# Nanobody substitutions against ribosomal silencing factor RsfS

The target was ribosomal silencing factor RsfS.

Target sequence: MKEDTENLKDFILECLKGKKATQIECMELNVAVPFADYMIFASGRSVKNIRAIAEHVTLQLKHEMNLNANFEGAEGSDWVLIDAGDVVVHLFHPETREQLKLEALWKRRNSDASSGSDG

Starting nanobody, numbered sequentially along the chain: QVQLVESGGGLVQAGGSLRLSCAASGRAFIPYYRGWFRQAPGKERDIVAAISLSGRRTYYADSVKGRFTISRDNAKNTVYLQMNSLKPEDTAVYYCNAGPVDIYRSGEDDSWGQGTQVTVSS

Backbone model:
């Protein structure tokens, strides 16, 4: 159950490290209705680099784990998302990551959700 | 930011059906979690249903389970809410939401539509 999700998370982290993504942060989601168990944030050096990383992770998931993952982002986008089911990866250009502050937002949401009862 | 346009609201008799649509547009269609919220007069905006980016995960409020179905068509950037067996208690303004945040707590970072009125008469 959770063991498969941990293996998926660790595999994706290895893929990101191998493609030299930077500022890799992983957050276990503790929200009332999590659409993923883990959210990973990482930076690439350029739009092309970000897409190359996303393509690599998607191919590795298919080949090594038999998992069909999709990545989303407009062509030329400085923000790309990989939806691997239990694990979601956000890849950013560093400037865009700084502007969006998405990681900080999720940290706050995650913290607030833990105050809920029985949840 | 993402622009959201709701449609499909109206007046319907109890037991009837409506299908709401939420078309998304905007710069660099960054995929977001999508949800439907509703707000009755004098009440807070409440979650109704939500769907993940891939459509693999869905959420429904207990009050609508078995009656409402959320779905998405990513080719059209559109999210749907099929509402069956409607009750007078379902009367509200229905809002489409997209954002990177928890669907229980909306924030200023979320994108919202203008809302569409659903009125269920006895």
């Amino acid at each position: 159950m959770k063991e498969d999700t941990e293996n998926l998370k660790d595999f994706i982290l290895e893929c990101l490290k191998g493609k030299k993504a930077t500022q890799i942060e992983c957050m276990e989601l503790n929200v009332a209705v999590p659409f993923a168990d883990y959210m990973i944030f990482a930076s690439g050096r350029s739009v092309k680099n970000i897409r190359a990383i996303a393509e690599h992770v998607t191919l590795q998931l298919k080949h090594e784990m038999n998992l069909n993952a999709n990545f989303e982002g407009a062509e030329g986008s400085d923000w790309v998302l990989i939806d691997a089911g239990d694990v979601v990866v956000h890849l950013f250009h560093p400037e865009t990551r700084e502007q969006l502050k998405l990681e900080a937002l999720w940290k706050r949401r995650n913290s607030d959700a833990s105050s809920g009862s029985d949840g | 930011q993402v622009q959201l346009v709701e449609s499909g609201g109206g007046l319907v008799q109890a037991g009837g059906s409506l299908r709401l649509s939420c078309a998304a547009s905007g710069r660099a269609f960054i995929p977001y979690y999508r949800g439907w919220f509703r707000q009755a007069p004098g009440k807070e905006r409440d979650i109704v249903a939500a769907i993940s980016l891939s459509g693999r995960r869905t959420y429904y409020a207990d009050s609508v389970k078995g009656r409402f179905t959320i779905s998405r068509d990513n080719a059209k950037n559109t999210v749907y809410l099929q509402m069956n067996s409607l009750k007078p208690e379902d009367t509200a303004v229905y809002y489409c939401n997209a954002g990177p945040v928890d669907i229980y707590r909306s924030g200023e970072d979320d994108s919202w539509g203008q809302g569409t009125q659903v009125t269920v008469s006895s």

Every structure and effect reported here was computed rather than measured.

## Variant 1: Ser52→Glu and Asp109→Thr

With Ser52→Glu in CDR2 and Asp109→Thr in CDR3, predicted binding weakened. Neither this variant nor the starting nanobody could be placed reliably on the target, so no contacts explained the drop. The starting sequence remained the working design.

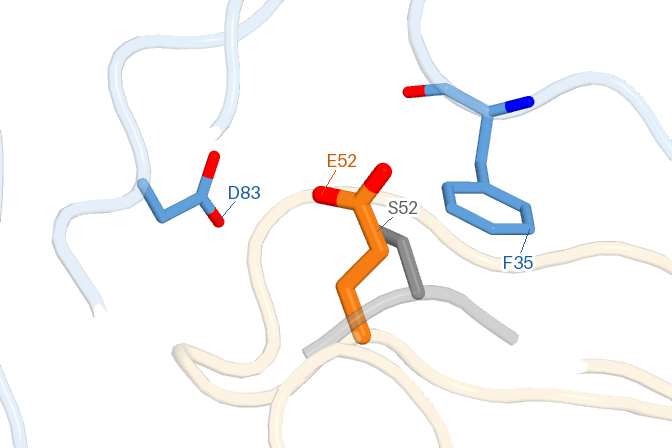
Ser52→Glu with target Phe35 and Asp83; close-ups show the old side chain in gray, the new one in orange and target residues in blue. The close-ups each come from a single predicted structure, whose polar contacts are dashed; only those that persist from model to model count as bonds in the text.

## Variant 2: Pro100→Leu, Arg105→Trp and Gly107→Asn

Pro100→Leu, Arg105→Trp and Gly107→Asn, all in CDR3, strongly favored predicted binding. A credible complex emerged, with binder Leu100 against target Leu102, binder Trp105 against target Arg108, Arg109 and Asp112, and binder Asn107 grazing target Leu105.

Replacing arginine with an aromatic ring may have suited a helix that already carried two arginines, although no substitution could be credited alone. All three entered the working design.

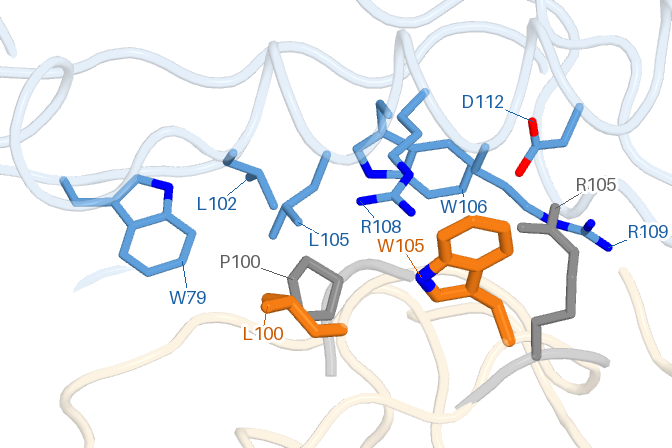
Pro100→Leu and Arg105→Trp with target Leu102, Leu105, Arg108, Arg109 and Asp112.

## Variant 3: Pro31→Tyr and Arg57→Lys

For Pro31→Tyr in CDR1 with Arg57→Lys in CDR2, the prediction was weaker binding than the working design. Unlike the proline, binder Tyr31 engaged target Ser77, Trp79 and Leu81, but binder Ile30 lost its packing against target Trp79, Val80 and Leu81.

Binder Lys57 kept the arginine's salt bridge to target Asp86 but not the one to Asp37. Either loss could have mattered, and the pair was dropped.

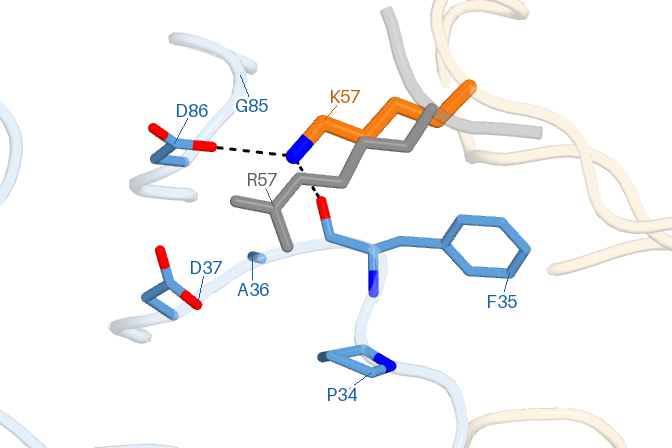
Arg57→Lys with target Pro34, Phe35, Asp37 and Asp86.

## Variant 4: Pro31→Tyr

Modeled alone, Pro31→Tyr appeared to impair binding. Binder Pro31 had made no lasting contact, whereas tyrosine hydrogen-bonded to target Ser77 and the Trp79 backbone and lay against Gly73, Trp79 and Leu81. Binder Ile30 again came off the target's Trp79–Leu81 strand, suggesting that the new contacts displaced more valuable ones. Proline was retained.

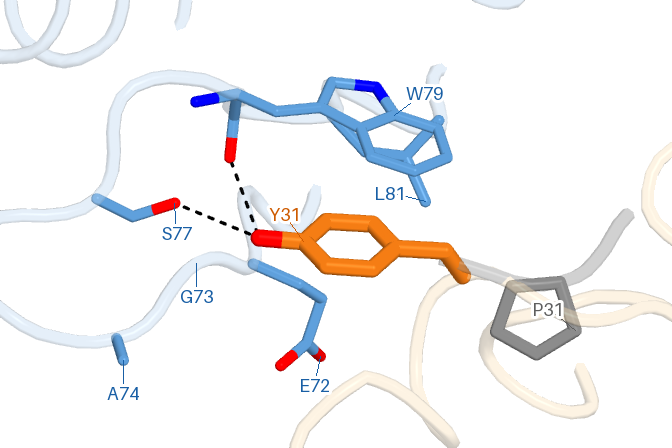
Pro31→Tyr with target Gly73, Ser77, Trp79 and Leu81.

## Variant 5: Leu53→Ala and Arg57→Lys

Predicted affinity went up for the CDR2 pair Leu53→Ala and Arg57→Lys. Binder Leu53 had contacted target Leu81 and Asp83, while alanine only brushed target Glu72. Binder Lys57 held target Phe35 and Asp86, gave up Ala36 and Asp37, and bonded to the backbone of Phe35 instead of Pro34.

Nearby, binder Ser54 gained a hydrogen bond to target Asn70, and binder Arg56 settled against target Asp83. The loop may have seated better, but neither substitution was tested alone. Both were carried forward.

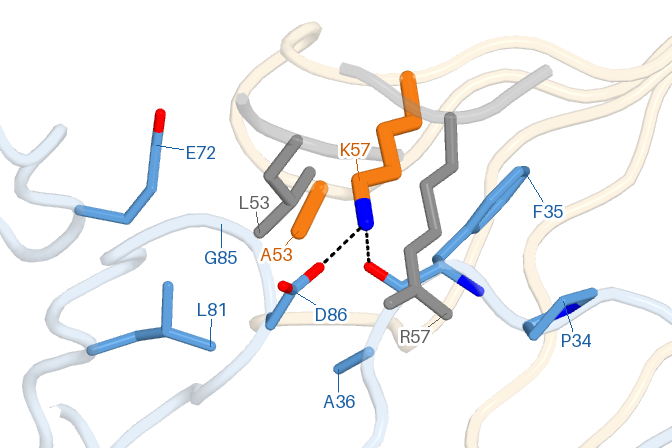
Leu53→Ala and Arg57→Lys with target Phe35, Glu72, Leu81 and Asp86.

## Variant 6: Ser54→Tyr, Arg56→Gln and Leu100→Lys

With Ser54→Tyr and Arg56→Gln in CDR2 and Leu100→Lys in CDR3, computed binding weakened. Binder Tyr54 covered more surface than serine but lost the hydrogen bond to target Asn70. Neutral binder Gln56 could not keep the salt bridge to target Asp83.

Binder Lys100 brought a charge near target Leu102 and Leu105 and lacked the earlier backbone bond to target Trp106. Any of these changes could have contributed, and none was kept.

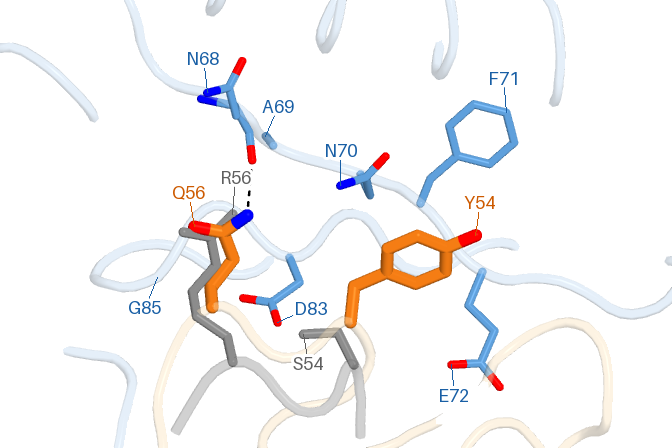
Ser54→Tyr and Arg56→Gln with target Asn68, Asn70, Glu72 and Asp83.

## Variant 7: Pro31→Tyr

Repeated alongside the revised CDR2, Pro31→Tyr strongly disfavored predicted binding. Tyrosine again supplied hydrogen bonds that proline lacked, to target Ser77 and the Trp79 backbone. Binder Ile30 traded target Trp79, Val80 and Leu81 for Gly73, probably a poor exchange for a hydrophobic side chain. The working design stood.

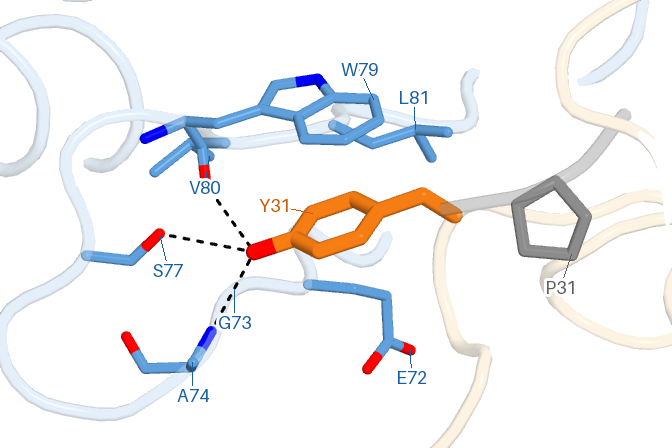
Pro31→Tyr with target Gly73, Ser77, Trp79 and Val80.

## Variant 8: Ile51→Trp and Asn107→Phe

For Ile51→Trp in CDR2 with Asn107→Phe in CDR3, the prediction was much weaker binding. The original residues had only skimmed target Phe35 and Leu105, respectively, yet with two larger aromatics the nanobody had no reliable placement. The added bulk may have disturbed the loops, but there were no contacts to confirm this. Both were discarded.

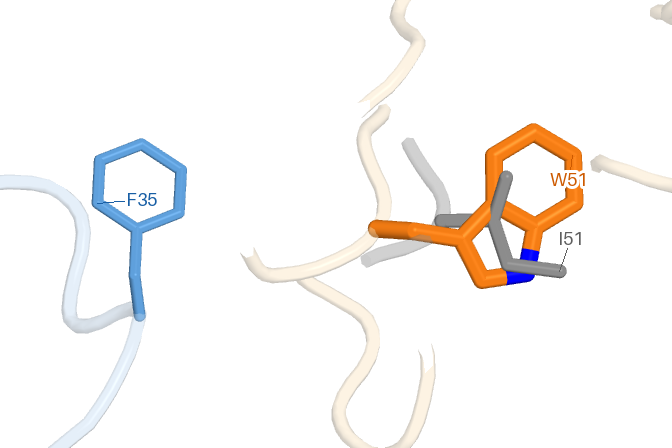
Ile51→Trp with target Phe35.

## Variant 9: Ile30→Gly, Ser52→Ala and Ser54→Arg

Modeled together, Ile30→Gly in CDR1 and Ser52→Ala and Ser54→Arg in CDR2 appeared to impair binding severely, leaving no dependable complex. Glycine removed the side chain that had covered target Trp79, Val80 and Leu81. Binder Ser52 had rested on target Phe35, and binder Ser54 had hydrogen-bonded to target Asn70 and Asp83. Lost packing and crowding by arginine were both plausible causes, and the variant was set aside.

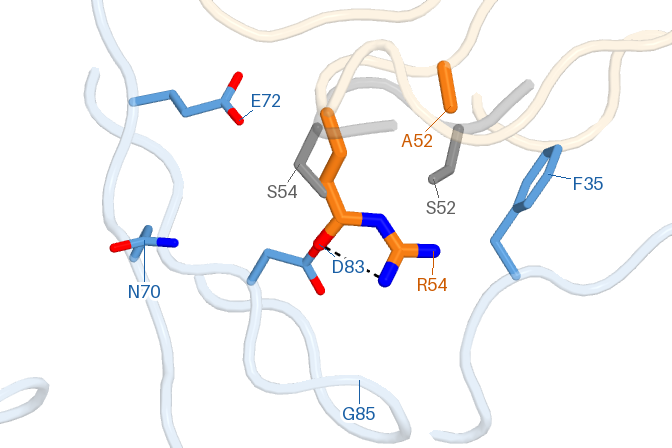
Ser52→Ala and Ser54→Arg with target Phe35, Asn70, Glu72 and Asp83.

## Variant 10: Ile30→Arg

Predicted affinity fell sharply for Ile30→Arg in CDR1. Isoleucine had touched target Glu72, a conceivable partner for arginine, but its other neighbors were the hydrophobic target residues Trp79, Val80 and Leu81. No trustworthy binding arrangement remained, suggesting that a long, charged side chain did not suit this patch. Isoleucine stayed.

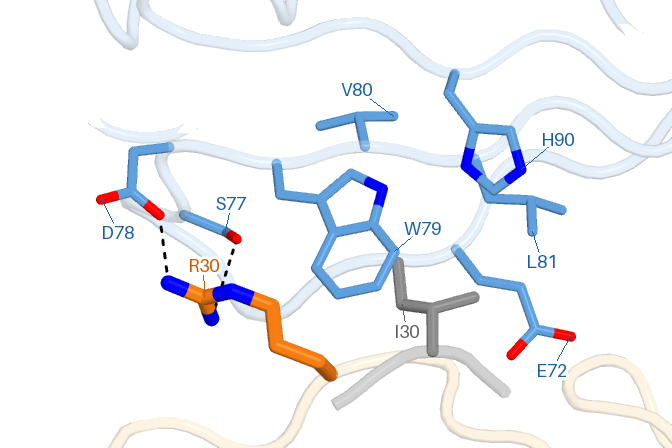
Ile30→Arg with target Glu72, Trp79, Val80 and Leu81.

## Variant 11: Trp105→Tyr

With Trp105→Tyr in CDR3, modeled binding weakened. Tryptophan had spanned target Arg108 and Arg109 and hydrogen-bonded to target Asp112, whereas tyrosine reached only Arg109. Although also aromatic and able to donate a hydrogen bond, it apparently lacked the indole's breadth and geometry. Tryptophan was retained.

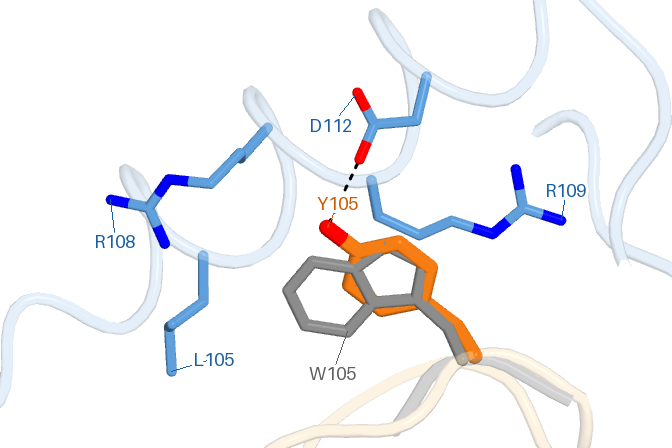
Trp105→Tyr with target Arg108, Arg109 and Asp112.

## Variant 12: Trp105→Leu

Trp105→Leu at the same site strongly disfavored predicted binding. Leucine likewise kept target Arg109 and lost Arg108 and Asp112, so its direct contacts did not explain why it fared worse than tyrosine. One possibility was the absence of an aromatic face, which can interact favorably with arginine's positive charge. It was not adopted.

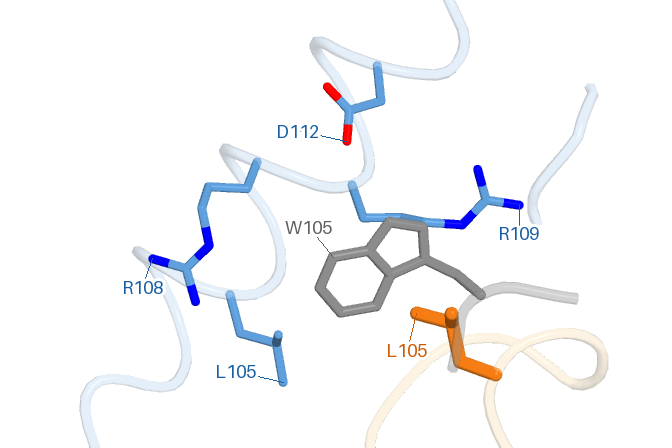
Trp105→Leu with target Arg108, Arg109 and Asp112.

## Variant 13: Asn107→Asp

For Asn107→Asp in CDR3, the prediction was improved binding over the working design. Asparagine had made only glancing contact with target Leu105, while aspartate formed a salt bridge with target Arg108. Binder Asp102 also gained a hydrogen bond to the target Val33 backbone and contact with target Trp106.

Adding negative charge without adding bulk probably suited this arginine-bearing helix. The substitution joined the working design.

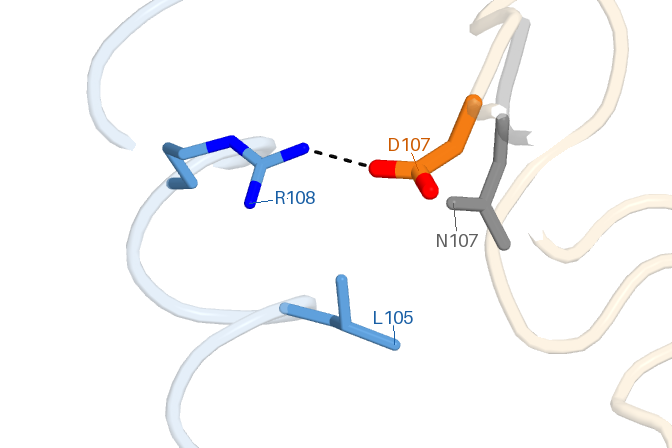
Asn107→Asp with target Leu105 and Arg108.

## Variant 14: Pro31→Tyr

Modeled in the updated working design, Pro31→Tyr appeared to impair binding greatly. Tyrosine once more reached target Ser77 and Trp79 where proline had no steady partner, and this time the nanobody shifted on the target. As in every variant with this tyrosine, binder Ile30 lost target Trp79, Val80 and Leu81, the likeliest common cause. Proline stayed.

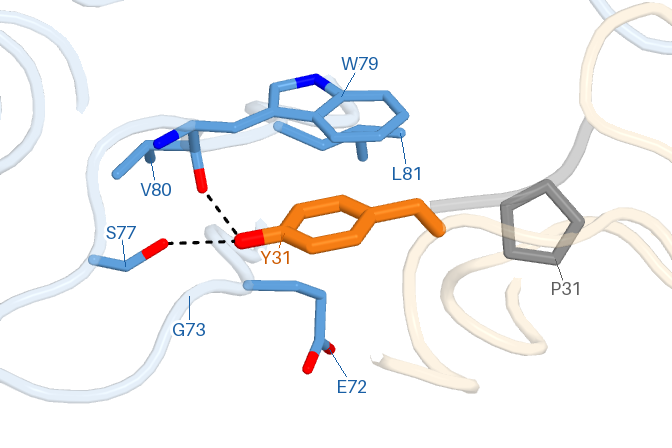
Pro31→Tyr with target Ser77, Trp79, Val80 and Leu81.

## Variant 15: Ser52→Arg, Arg56→Lys and Lys57→Arg

Predicted affinity dropped steeply for Ser52→Arg, Arg56→Lys and Lys57→Arg in CDR2. Binder Arg52 kept serine's contact with target Phe35 and added a salt bridge to target Asp83 and hydrogen bonds to the target backbone. However, binder Lys56 lost target Gly85, and binder Arg57 lost target Phe35.

Binder Tyr32 also gave up its bonds to the target backbone, and binder Ser54 its bond to target Asn70. Bulk at position 52 may have unsettled its neighbors, though this was not isolated. None was kept.

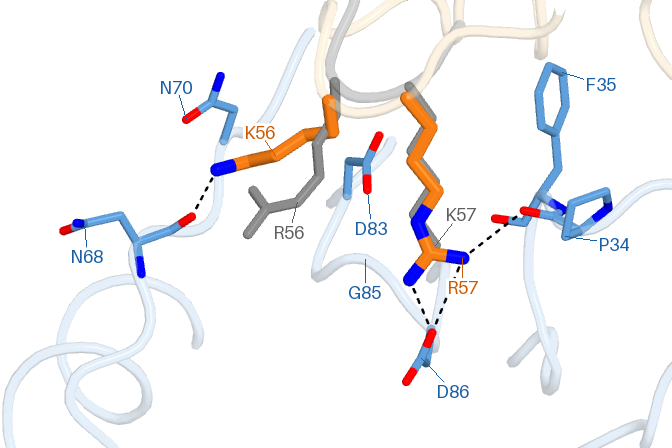
Arg56→Lys and Lys57→Arg with target Phe35, Asn68, Asp83, Gly85 and Asp86.

## Variant 16: Lys57→Gly and Ile103→Thr

The variant with Lys57→Gly in CDR2 and Ile103→Thr in CDR3 was expected to bind far less strongly than the working design, and it could not be positioned with confidence. Glycine removed the side chain that had engaged target Phe35 and Asp86, while threonine put a polar group where isoleuncovered target Val33 had met isoleucine. Either could have been costly, and both were dropped.

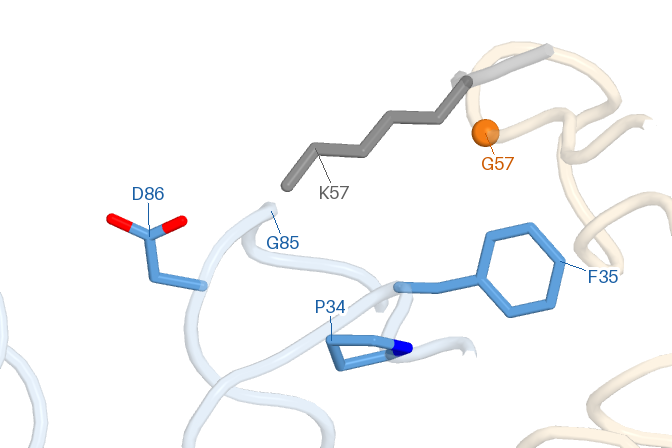
Lys57→Gly with target Phe35 and Asp86.

## Variant 17: Ile30→Val

With Ile30→Val in CDR1, predicted binding weakened greatly. Valine, just one carbon smaller, kept target Trp79 and Leu81 but no longer reached Glu72 or Val80. Binder Ser54 also lost its hydrogen bond to target Asn70. The site seemed to depend on isoleucine's reach as well as its hydrophobicity, and the working design was unchanged.

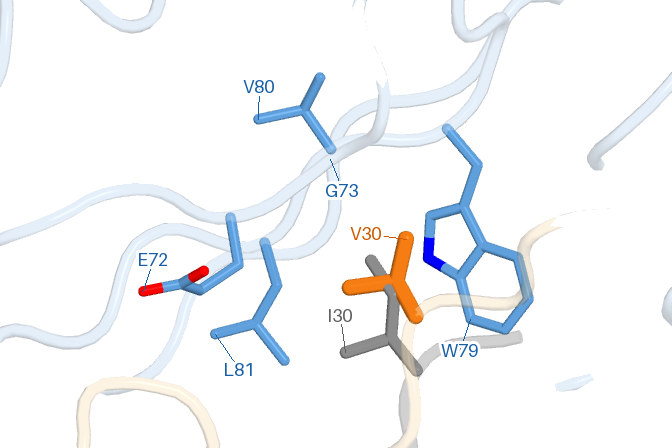
Ile30→Val with target Glu72, Trp79, Val80 and Leu81.

## Variant 18: Val101→Ile

Val101→Ile in CDR3 strongly disfavored computed binding. Both side chains lay against target Leu105, Trp106 and Arg109, but binder Trp105 lost its hydrogen bond to target Asp112. The extra carbon may have nudged the loop away from the helix, although the contacts hardly explained so large an effect. Valine was retained.

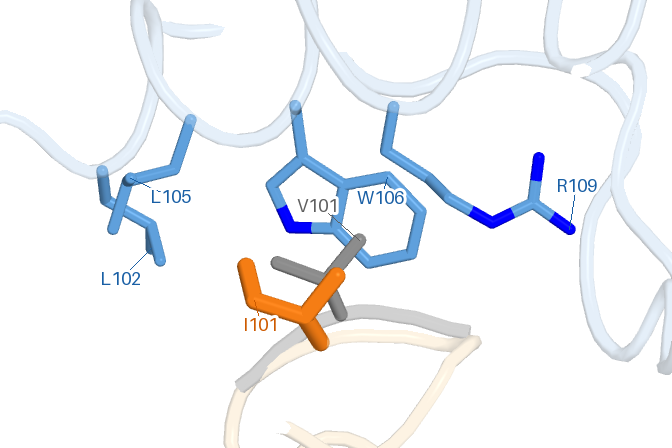
Val101→Ile with target Leu105, Trp106 and Arg109.

## The final design and what RsfS favored

Variant 13 was the best overall, differing from the start by Leu53→Ala, Arg57→Lys, Pro100→Leu, Arg105→Trp and Gly107→Asp. It was predicted to bind far better than the starting nanobody, with moderate confidence in its interface.

Final sequence: QVQLVESGGGLVQAGGSLRLSCAASGRAFIPYYRGWFRQAPGKERDIVAAISASGRKTYYADSVKGRFTISRDNAKNTVYLQMNSLKPEDTAVYYCNAGLVDIYWSDEDDSWGQGTQVTVSS

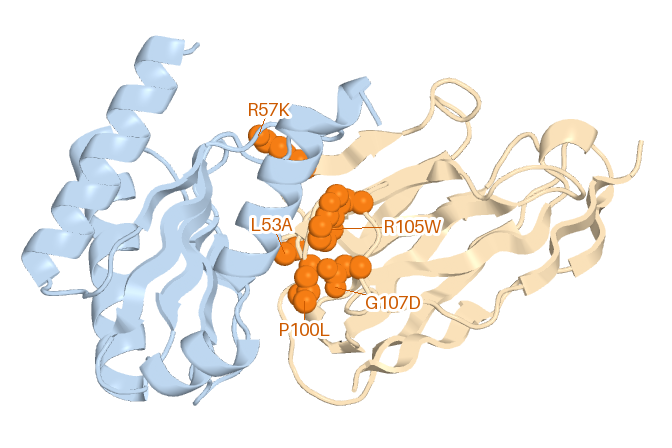
The final complex, with the target in pale blue, the binder in pale orange and side chains that differ from the start as orange spheres.

Against the target's Leu105–Asp112 helical stretch, the predictions favored a broad aromatic side chain supported by acidic ones. Binder Trp105 outperformed tyrosine and leucine, binder Asp107 and Asp102 paired with target Arg108 and Arg109, respectively, and compact binder Val101 lay along the helix. On the target's Trp79–Leu81 strand, they favored isoleucine at binder position 30, with proline beside it.

Around target Val33 and Phe35, the favored design used binder Tyr32 for backbone hydrogen bonds and binder Tyr59 and Ile103 for packing. In CDR2 it combined small residues at positions 52 to 54 with basic Arg56 and Lys57, facing target Asn70, Asp83 and Asp86, though these preferences rested on combined substitutions.

The predictions argued against tyrosine at binder position 31, charge or a shorter side chain at 30, a smaller side chain at 105 and extra bulk at 101. Overall, they favored preserving close packing and adding complementary charge over gaining contacts at a neighbor's expense.